Interface edits in a minibinder against an LRAT domain-containing protein

The starting design is a helical minibinder of 93 residues, modelled against a mostly loop-built surface of an LRAT domain-containing protein from Parasitiformes. All structures and outcomes here are computed predictions, untested by experiment.

Target sequence: MPQQQQHSPDAVLRYGLGSFVPACDLRPAPGDLIEIDRTLYAHWALYVGQGNVVHVVGRHEEDIPTDYAYVHLSKLTDVAGCSGVRVNNKEVRAKERNLAPSSAAETLERACAMLDREVEFNFLTRNGEYYATQWKFGVGWSDQVSSTLTAFPPLPRSPG

Starting design: LEEQIRVARALARAARQLIDQMRDEYEYFRRHGPREEPAKVVVDVFSAFGFPLDLPEPARGRAMRRSIEELRDLEEIYLYYLRLFEEALRALQ

A model of the two together, with the target as the first chain:
């Protein structure tokens, strides 16, 4: 008898069910994590209502800070620009880590307590995704490393 | 294309930085055993790979080595794409 979970496309992609859309078409709820498609990476933000997000950026709102990273409140449409966006609350990945989401109110409280603070930044570990998951789940992590290693086949390794 | 080069370079740099710091922590671990408080880089890298922090010493050493190897693979991926993007930019000029 065939096992449905082996071949279900939804079981493979459940955590990313929505398509990327223009920011003006997205209808998130406060407490939702927003994934912003930047081609080689995703930028992450927390939706806090009324078109606003909290995220981690450099002094000029750049995704990849060169010197300092800060928690910043921005309009989702400004952050997205031409990039596609979607809600991705990372439910499957959080479940793999045995984590449950906090309430929207608790999530917003954690993020807002950090507004305008300088934070440590590493593009592969303590990045915007890390802080967004810290706000929503109480434990920060980033799937940037694992997603890249999965998305790109290993390059040939010469034994010599 | 110039933005893609900048991003690929930043990603490769971030990987190299983690590799170097983890090698230092692995050498410390080999000589002295685990620190009383794990170094921040070990906490962050283990989190990125989903390794628990309370591994017994043999498994901890293996996890540290595995992390370094995977980060090297990651650095190679980013350097490969950096080279491809640089070649593409030169072809457009």
């Amino acid at each position: 008898m065939p096992q449905q979970q082996q071949h279900s496309p939804d079981a493979v992609l459940r955590y990313g069910l929505g398509s990327f859309v223009p920011a003006c078409d997205l209808r998130p709820a406060p407490g939702d994590l927003i994934e912003i498609d930047r081609t080689l990476y995703a930028h992450w933000a927390l939706y806090v209502g009324q078109g606003n997000v909290v995220h981690v950026v450099g002094r000029h709102e750049e995704d990849i800070p060169t010197d300092y990273a800060y928690v910043h409140l921005s309009k989702l449409t400004d952050v997205a620009g031409c990039s596609g966006v979607r809600v991705n609350n990372k439910e499957v990945r959080a479940k793999e880590r045995n984590l449950a989401p906090s309430s929207a109110a608790e999530t917003l409280e954690r993020a807002c307590a950090m507004l305008d603070r300088e934070v440590e930044f590493n593009f592969l570990t303590r990045n915007g995704e890390y802080y967004a998951t810290q706000w929503k789940f109480g434990v920060g992590w980033s799937d940037q490393v694992s997603s890249t290693l999965t998305a790109f086949p290993p390059l040939p390794r010469s034994p010599g | 294309l110039e933005e893609q080069i900048r991003v690929a370079r930043a990603l490769a740099r971030a990987a190299r930085q983690l590799i170097d710091q983890m090698r230092d922590e692995y050498e410390y671990f080999r000589r002295h055993g685990p620190r009383e408080e794990p170094a921040k880089v070990v906490v962050d890298v283990f989190s990125a790979f989903g390794f628990p922090l309370d591994l017994p010493e043999p498994a901890r050493g293996r996890a540290m080595r595995r992390s370094i190897e995977e980060l090297r693979d990651l650095e190679e991926i980013y350097l490969y794409y950096l080279r491809l993007f640089e070649e593409a930019l030169r072809a457009l000029q």

On binder helix 1, Val7 rests against target Leu40, Tyr41 and Ile64, while Leu11, Ala14 and Leu18 follow the target loop from Phe123 to Thr125. Helix 2 is more polar: its Lys40 and Asp44 form salt bridges with target Glu120 and Arg126, respectively. Helix 3 lays Leu74, Ile77, Tyr78 and Tyr81 across a largely nonpolar patch that includes target Leu124, Val145, Thr148, Leu149 and Phe152. This is the first working design.

With A14D, K40E, S47M and A48S, predicted binding is on par with that of the working design. Binder Asp14 trades contact with target Leu124 for a hydrogen bond to the backbone of target Phe123. Binder Glu40 pairs with target Arg126 but lies near the target's Glu120, so attraction and repulsion just swap partners. Binder Met47 reaches target Trp141, and binder Ser48 hydrogen bonds to the backbone of target Ser142. The new contacts bring no net gain, and the edits are not kept.

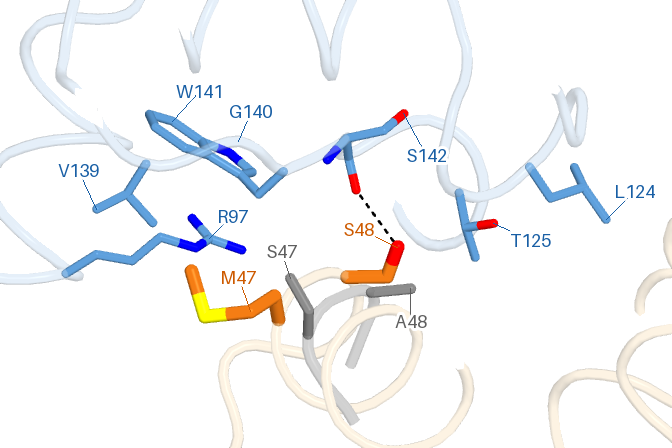
A48S and S47M near target Arg97, Trp141 and Ser142, with old side chains in gray, new ones in orange and target residues in blue. Dashes in these pictures mark polar contacts in a single prediction; only those that persist from model to model count as bonds in the text.

The next variant carries L74P, and its computed binding is greatly diminished. Binder Leu74 sits among target Leu124, Val145, Thr148 and Leu149, whereas the variant cannot be placed reliably on the target. Proline lacks the backbone hydrogen that a helix needs, so it probably distorts helix 3 as well as removing the leucine's packing.

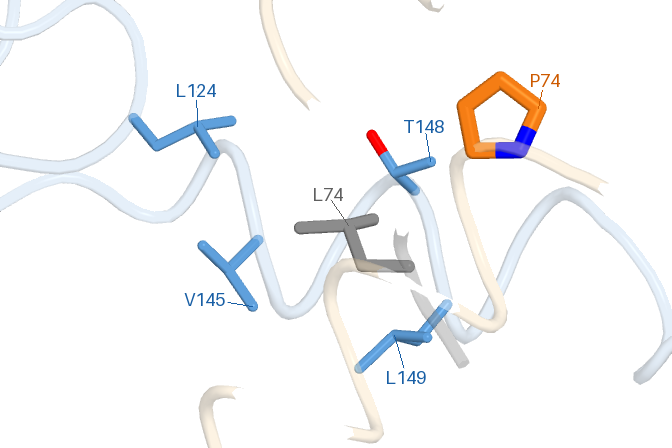
L74P laid onto the earlier design's pose, beside target Leu124, Val145, Thr148 and Leu149.

Given A14R and I77P, the binder is predicted to underperform the working design badly. Binder Ala14 lies against target Leu124, and binder Ile77 against target Phe152 and Leu155. No dependable pose emerges after the edits. A proline inside helix 3 is a plausible cause, though crowding by the long arginine could also contribute.

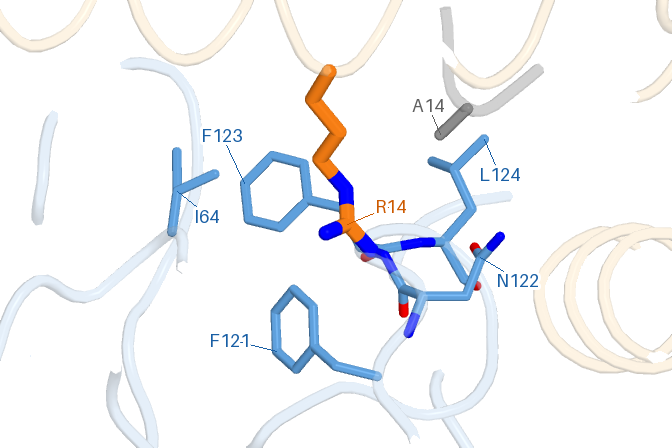
A14R superimposed on the earlier pose, near target Ile64, Asn122, Phe123 and Leu124.

After S47A, modelled binding matches that of the working design. The backbone hydrogen bond from binder Ser47 to target Arg97 fades to a glancing contact, and a salt bridge appears between binder Glu76 and target Arg157. Either the serine contributes little or the changes offset each other. The binder keeps Ser47.

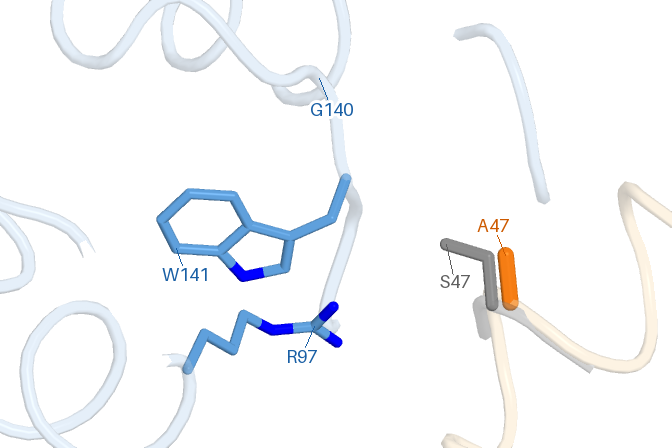
S47A beside target Arg97, Gly140 and Trp141.

In the variant with D44A and E70L, predicted binding is diminished. Binder Ala44 still touches target Thr125 but loses the salt bridge to target Arg126, and binder Lys40 also parts from that arginine. Binder Leu70 meets target Leu149 just as the glutamate does. The lost charge pair is the likelier cause, although neither edit is tested alone.

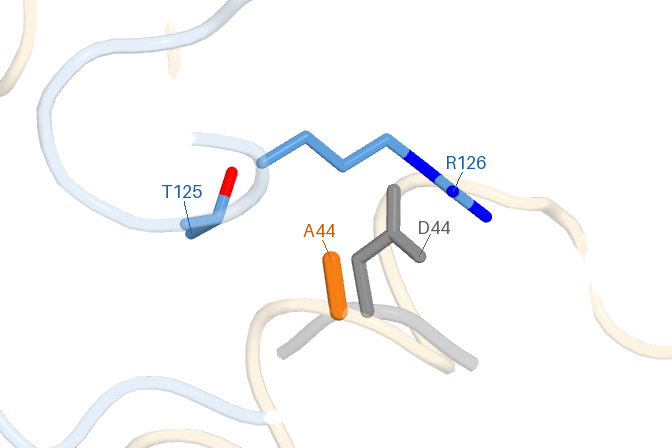
D44A next to target Thr125 and Arg126.

With L18E and K40R, the binder is expected to perform like the working design. Binder Glu18 keeps contact with target Leu124, loses target Thr125 and hydrogen bonds to target Asn122, suggesting that this site can accept a polar group. Binder Arg40 inherits the lysine's mixed surroundings, attracted by target Glu120 and repelled by target Arg126. Neither edit is carried forward.

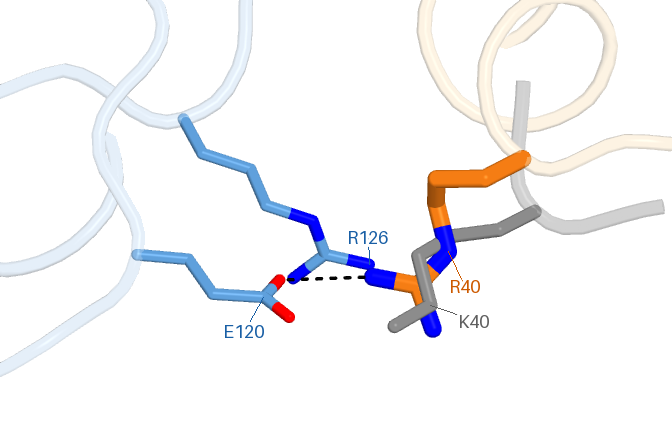
K40R with target Glu120 and Arg126.

Predicted binding after A10P, L18R, E70R and L74Y is far worse than that of the working design. Binder Ala10 only grazes target Ile64, but a proline there could disrupt helix 1. The other edits put arginines where the binder meets target Leu124 and Leu149, and a bulky tyrosine in the nonpolar site of binder Leu74. With no trustworthy pose, these possible causes cannot be separated.

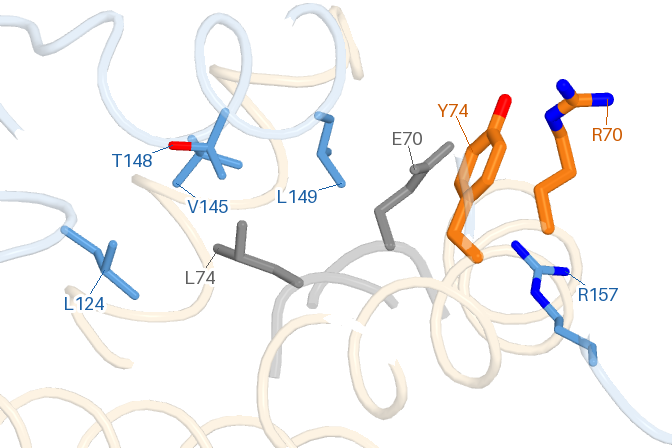
L74Y and E70R overlaid on the earlier pose, with target Leu124, Val145, Thr148, Leu149 and Arg157.

R6H and A14F come together, and computed binding weakens. Neither arginine nor histidine at binder position 6 holds a steady contact. Binder Phe14 leans on target Ile64 and Phe123 in place of target Leu124, while binder Val7 loses target Ile64 and binder Leu18 loses target Thr125. The large ring may be nudging helix 1 out of its seat.

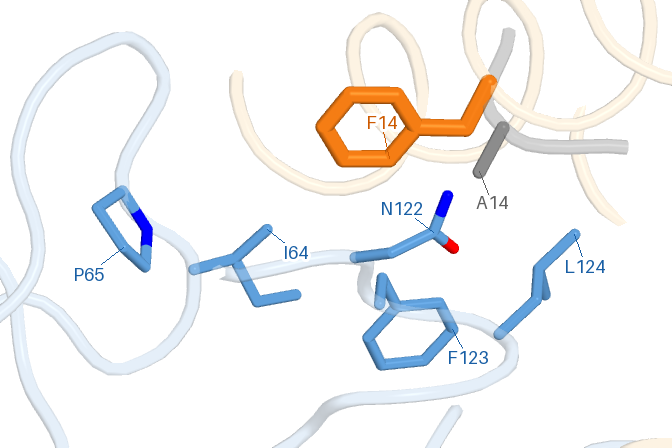
A14F among target Ile64, Pro65, Asn122, Phe123 and Leu124.

With Y78F alone, the binder is predicted to outperform the working design by a wide margin. Binder Tyr78 hydrogen bonds to target Gln144 and Thr148. Phenylalanine gives up both bonds, stays against target Leu124 and Thr148, and adds target Phe152. The surrounding packing shifts too: binder Leu11 gains target Thr148 and Phe152, and binder Gln4 gains target Leu40, though binder Val7 and Leu74 lose some contacts. Burying the hydroxyl probably costs more than its hydrogen bonds repay in this nonpolar patch. The variant becomes the working design.

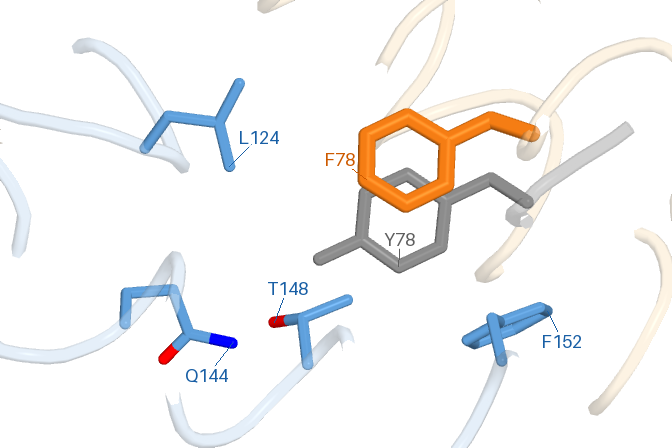
Y78F with target Leu124, Gln144, Thr148 and Phe152.

The next variant adds A8V and L11F on helix 1, and modelled binding is enhanced. Binder Val8 offers target Phe152 more nonpolar surface than alanine does. Binder Phe11 retains the leucine's contacts with target Phe123, Leu124, Thr148 and Phe152, and extends to target Gln144. Fuller packing is a reasonable explanation, but the gain belongs to the pair. Both edits enter the working design.

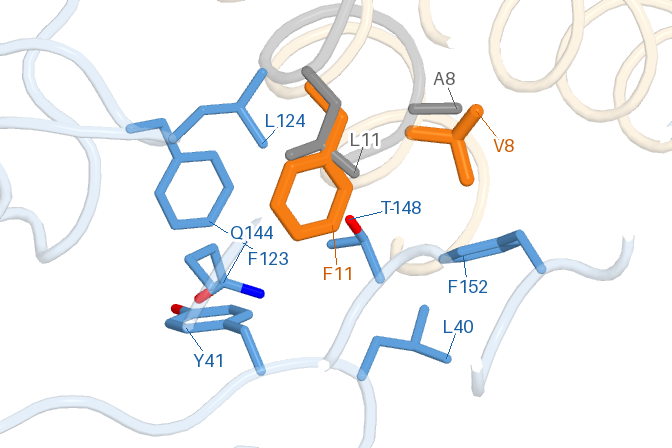
L11F and A8V near target Leu40, Phe123, Leu124, Gln144, Thr148 and Phe152.

After A48V, predicted binding is level with that of the working design. Valine firms up a marginal contact between binder helix 2 and target Val145, and binder Tyr81 picks up target Pro153. The extra bulk fits without evident benefit, so the binder keeps Ala48.

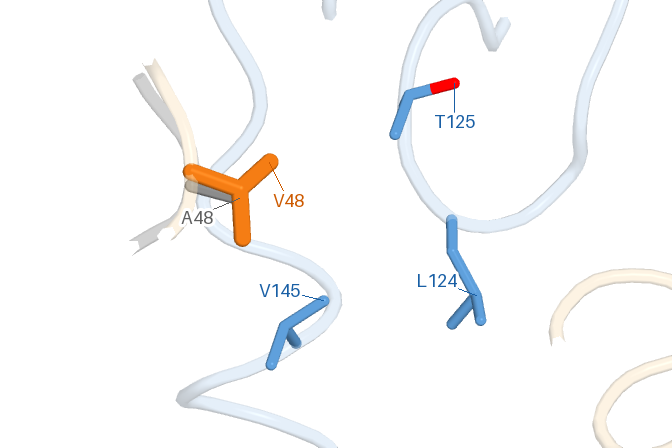
A48V beside target Leu124, Thr125 and Val145.

In the F85L variant, computed binding is preserved. Binder Phe85, late in helix 3, now only brushes target Phe152, and leucine finds no lasting partner. The position appears peripheral, and the edit is set aside.

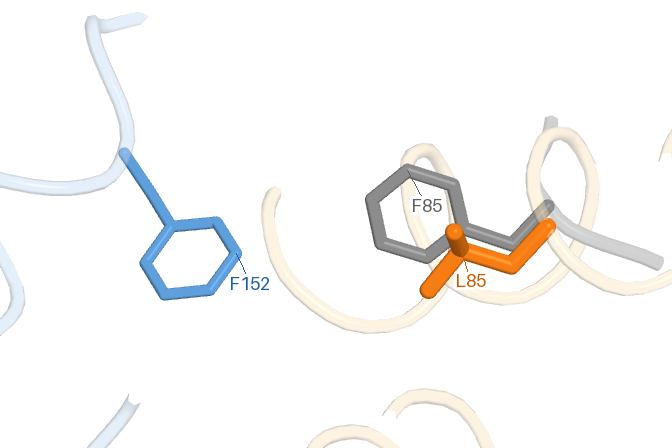
F85L near target Phe152.

Given F11G, the binder is predicted to perform much like the working design. Binder Phe11 contacts target Phe123, Leu124, Gln144, Thr148 and Phe152, whereas glycine scarcely reaches the target, and binder Ala10 loses target Ile64 too. The contacts do not explain why this costs so little, and the result cautions against crediting the earlier paired gain to the ring. The binder retains Phe11.

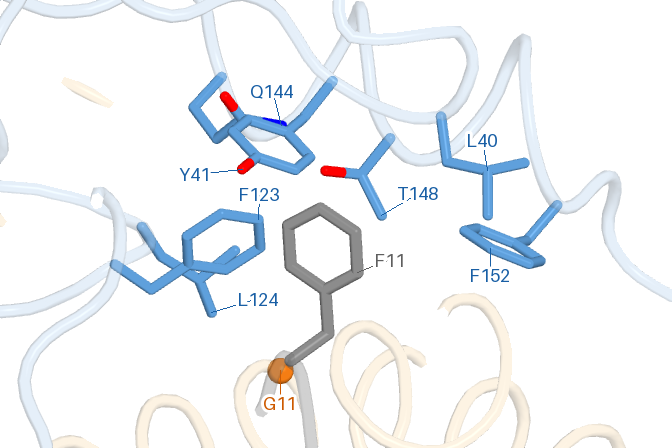
F11G with target Phe123, Leu124, Gln144, Thr148 and Phe152.

Modelled binding after S47D, G61A, I77T and F85Y is better than that of the working design. Binder Asp47 turns a faint contact with target Arg97 into a salt bridge. Binder Thr77 keeps target Phe152 but releases target Pro154, while binder Phe78 and Tyr81 gain contact with target Phe152 and Leu155, respectively. Binder Ala61 has no steady partner, though it may stabilize helix 3, and binder Tyr85 remains marginal. The salt bridge is an appealing explanation, but no variant isolates it. All four edits are carried forward.

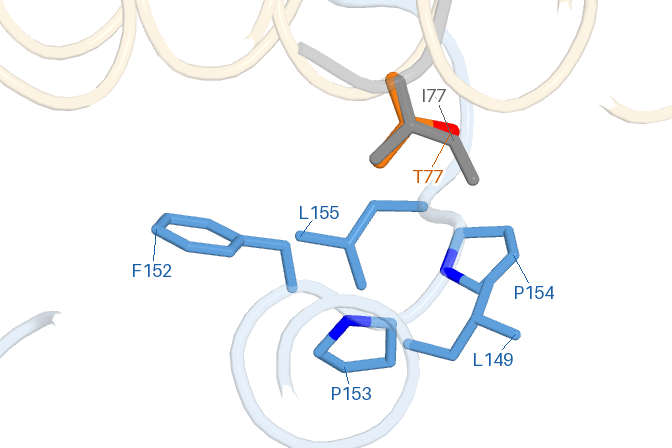
I77T beside target Leu149, Phe152, Pro153, Pro154 and Leu155.

The next variant combines F11M, D47Q, Y80D and Y81E, and predicted binding falls. Binder Met11 holds only target Phe123 and Phe152, and the binder's neutral Gln47 loses the salt bridge to target Arg97. On binder helix 3, Asp80 gives up target Leu155 and Ser158, while Glu81 loses target Leu155 and a hydrogen bond to the backbone of target Pro153. Carboxylates probably suit this nonpolar loop poorly, though the broken charge pair could matter as much.

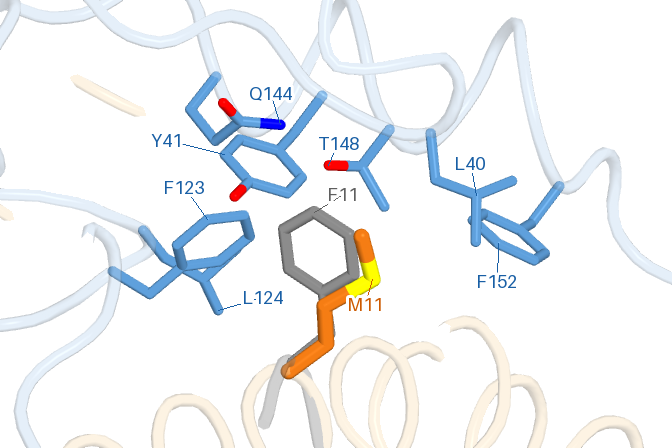
F11M among target Phe123, Leu124, Gln144, Thr148 and Phe152.

With K40P, the binder is expected to do about as well as the working design. Binder Lys40 now lies against target Arg126, one positive charge beside another, and proline all but withdraws from it. Relief of that repulsion may offset the lost packing, and a site early in helix 2 may tolerate proline. The edit is not kept.

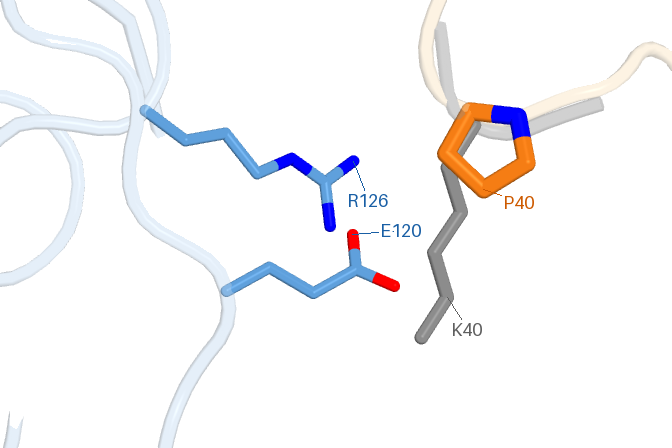
K40P near target Glu120 and Arg126.

After F11Y, K40A, R62E and L84E, computed binding is on par with that of the working design. Binder Tyr11 preserves the ring's packing and adds hydrogen bonds to target Gln144 and the backbone of target Leu40. Binder Ala40 hardly reaches target Arg126, binder positions 62 and 84 stay off the interface, and binder Tyr81 loses target Leu155. Added hydrogen bonds again come without a net gain, and the working design stands.

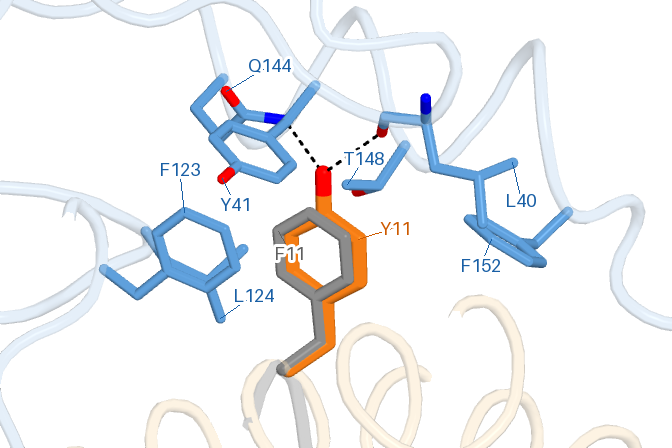
F11Y with target Leu40, Phe123, Leu124, Gln144, Thr148 and Phe152.

In the A14P variant, predicted binding is diminished. Binder Pro14 keeps the alanine's backbone hydrogen bond to target Asn122 and its contacts with target Phe123 and Leu124. The losses appear a turn earlier, where binder Ala10 leaves target Phe123 and binder Phe11 leaves target Leu124 and Gln144. Since removing that ring is tolerated, strain in helix 1 seems a likelier cause than its lost contacts. The binder keeps Ala14.

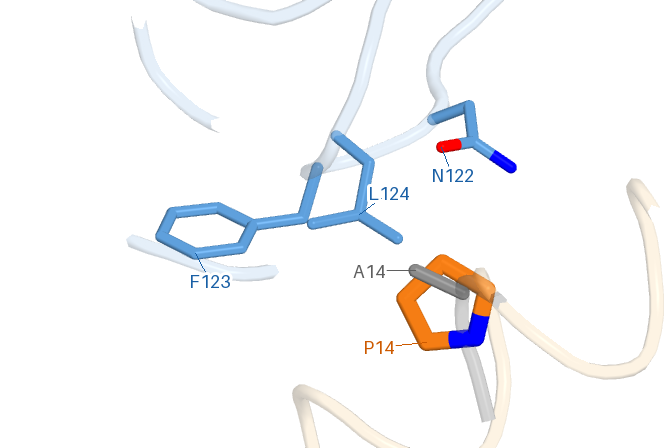
A14P beside target Asn122, Phe123 and Leu124.

The best design overall carries A8V, L11F, S47D, G61A, I77T, Y78F and F85Y. It is predicted to bind far better than the starting design, and its interface is modelled with confidence.

Final design: LEEQIRVVRAFARAARQLIDQMRDEYEYFRRHGPREEPAKVVVDVFDAFGFPLDLPEPARARAMRRSIEELRDLEETFLYYLRLYEEALRALQ

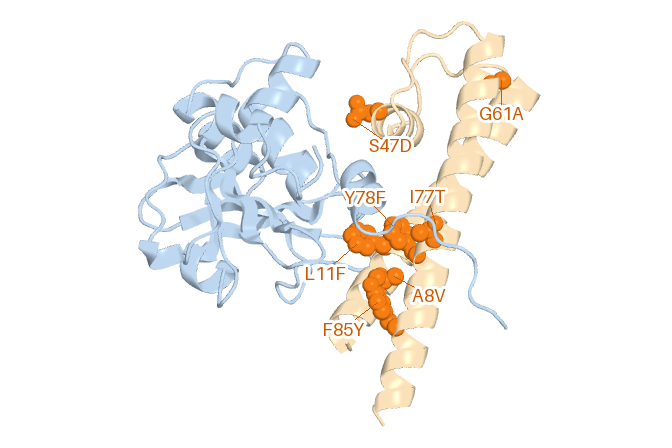
The final complex, with the target in pale blue, the binder in pale orange and side chains that differ from the start as orange spheres.

Against this target, the predictions favor a nonpolar binder face over target Phe123, Leu124, Thr148, Leu149 and Phe152. The clearest preference is for phenylalanine over tyrosine at binder position 78. Around it, the favored binder keeps Leu74 against target Leu149, and Tyr80 and Tyr81 along the target loop around Leu155. On binder helix 1, Val8 and Phe11 help as a pair, although position 11 tolerates even glycine, and a small alanine suits position 14. On helix 2, the favored design has Asp44 and Asp47 facing target Arg126 and Arg97, with the caveat that the evidence for both comes from combined edits. Binder positions 40, 48 and 85 are permissive.

The predictions disfavor proline within binder helices 1 and 3. Less certainly, they also disfavor bulky side chains at binder position 14 and acids at 80 and 81. Extra hydrogen bonds alone are a poor guide to predicted binding here, since the largest gain comes from removing a hydrogen-bonded hydroxyl from a nonpolar patch.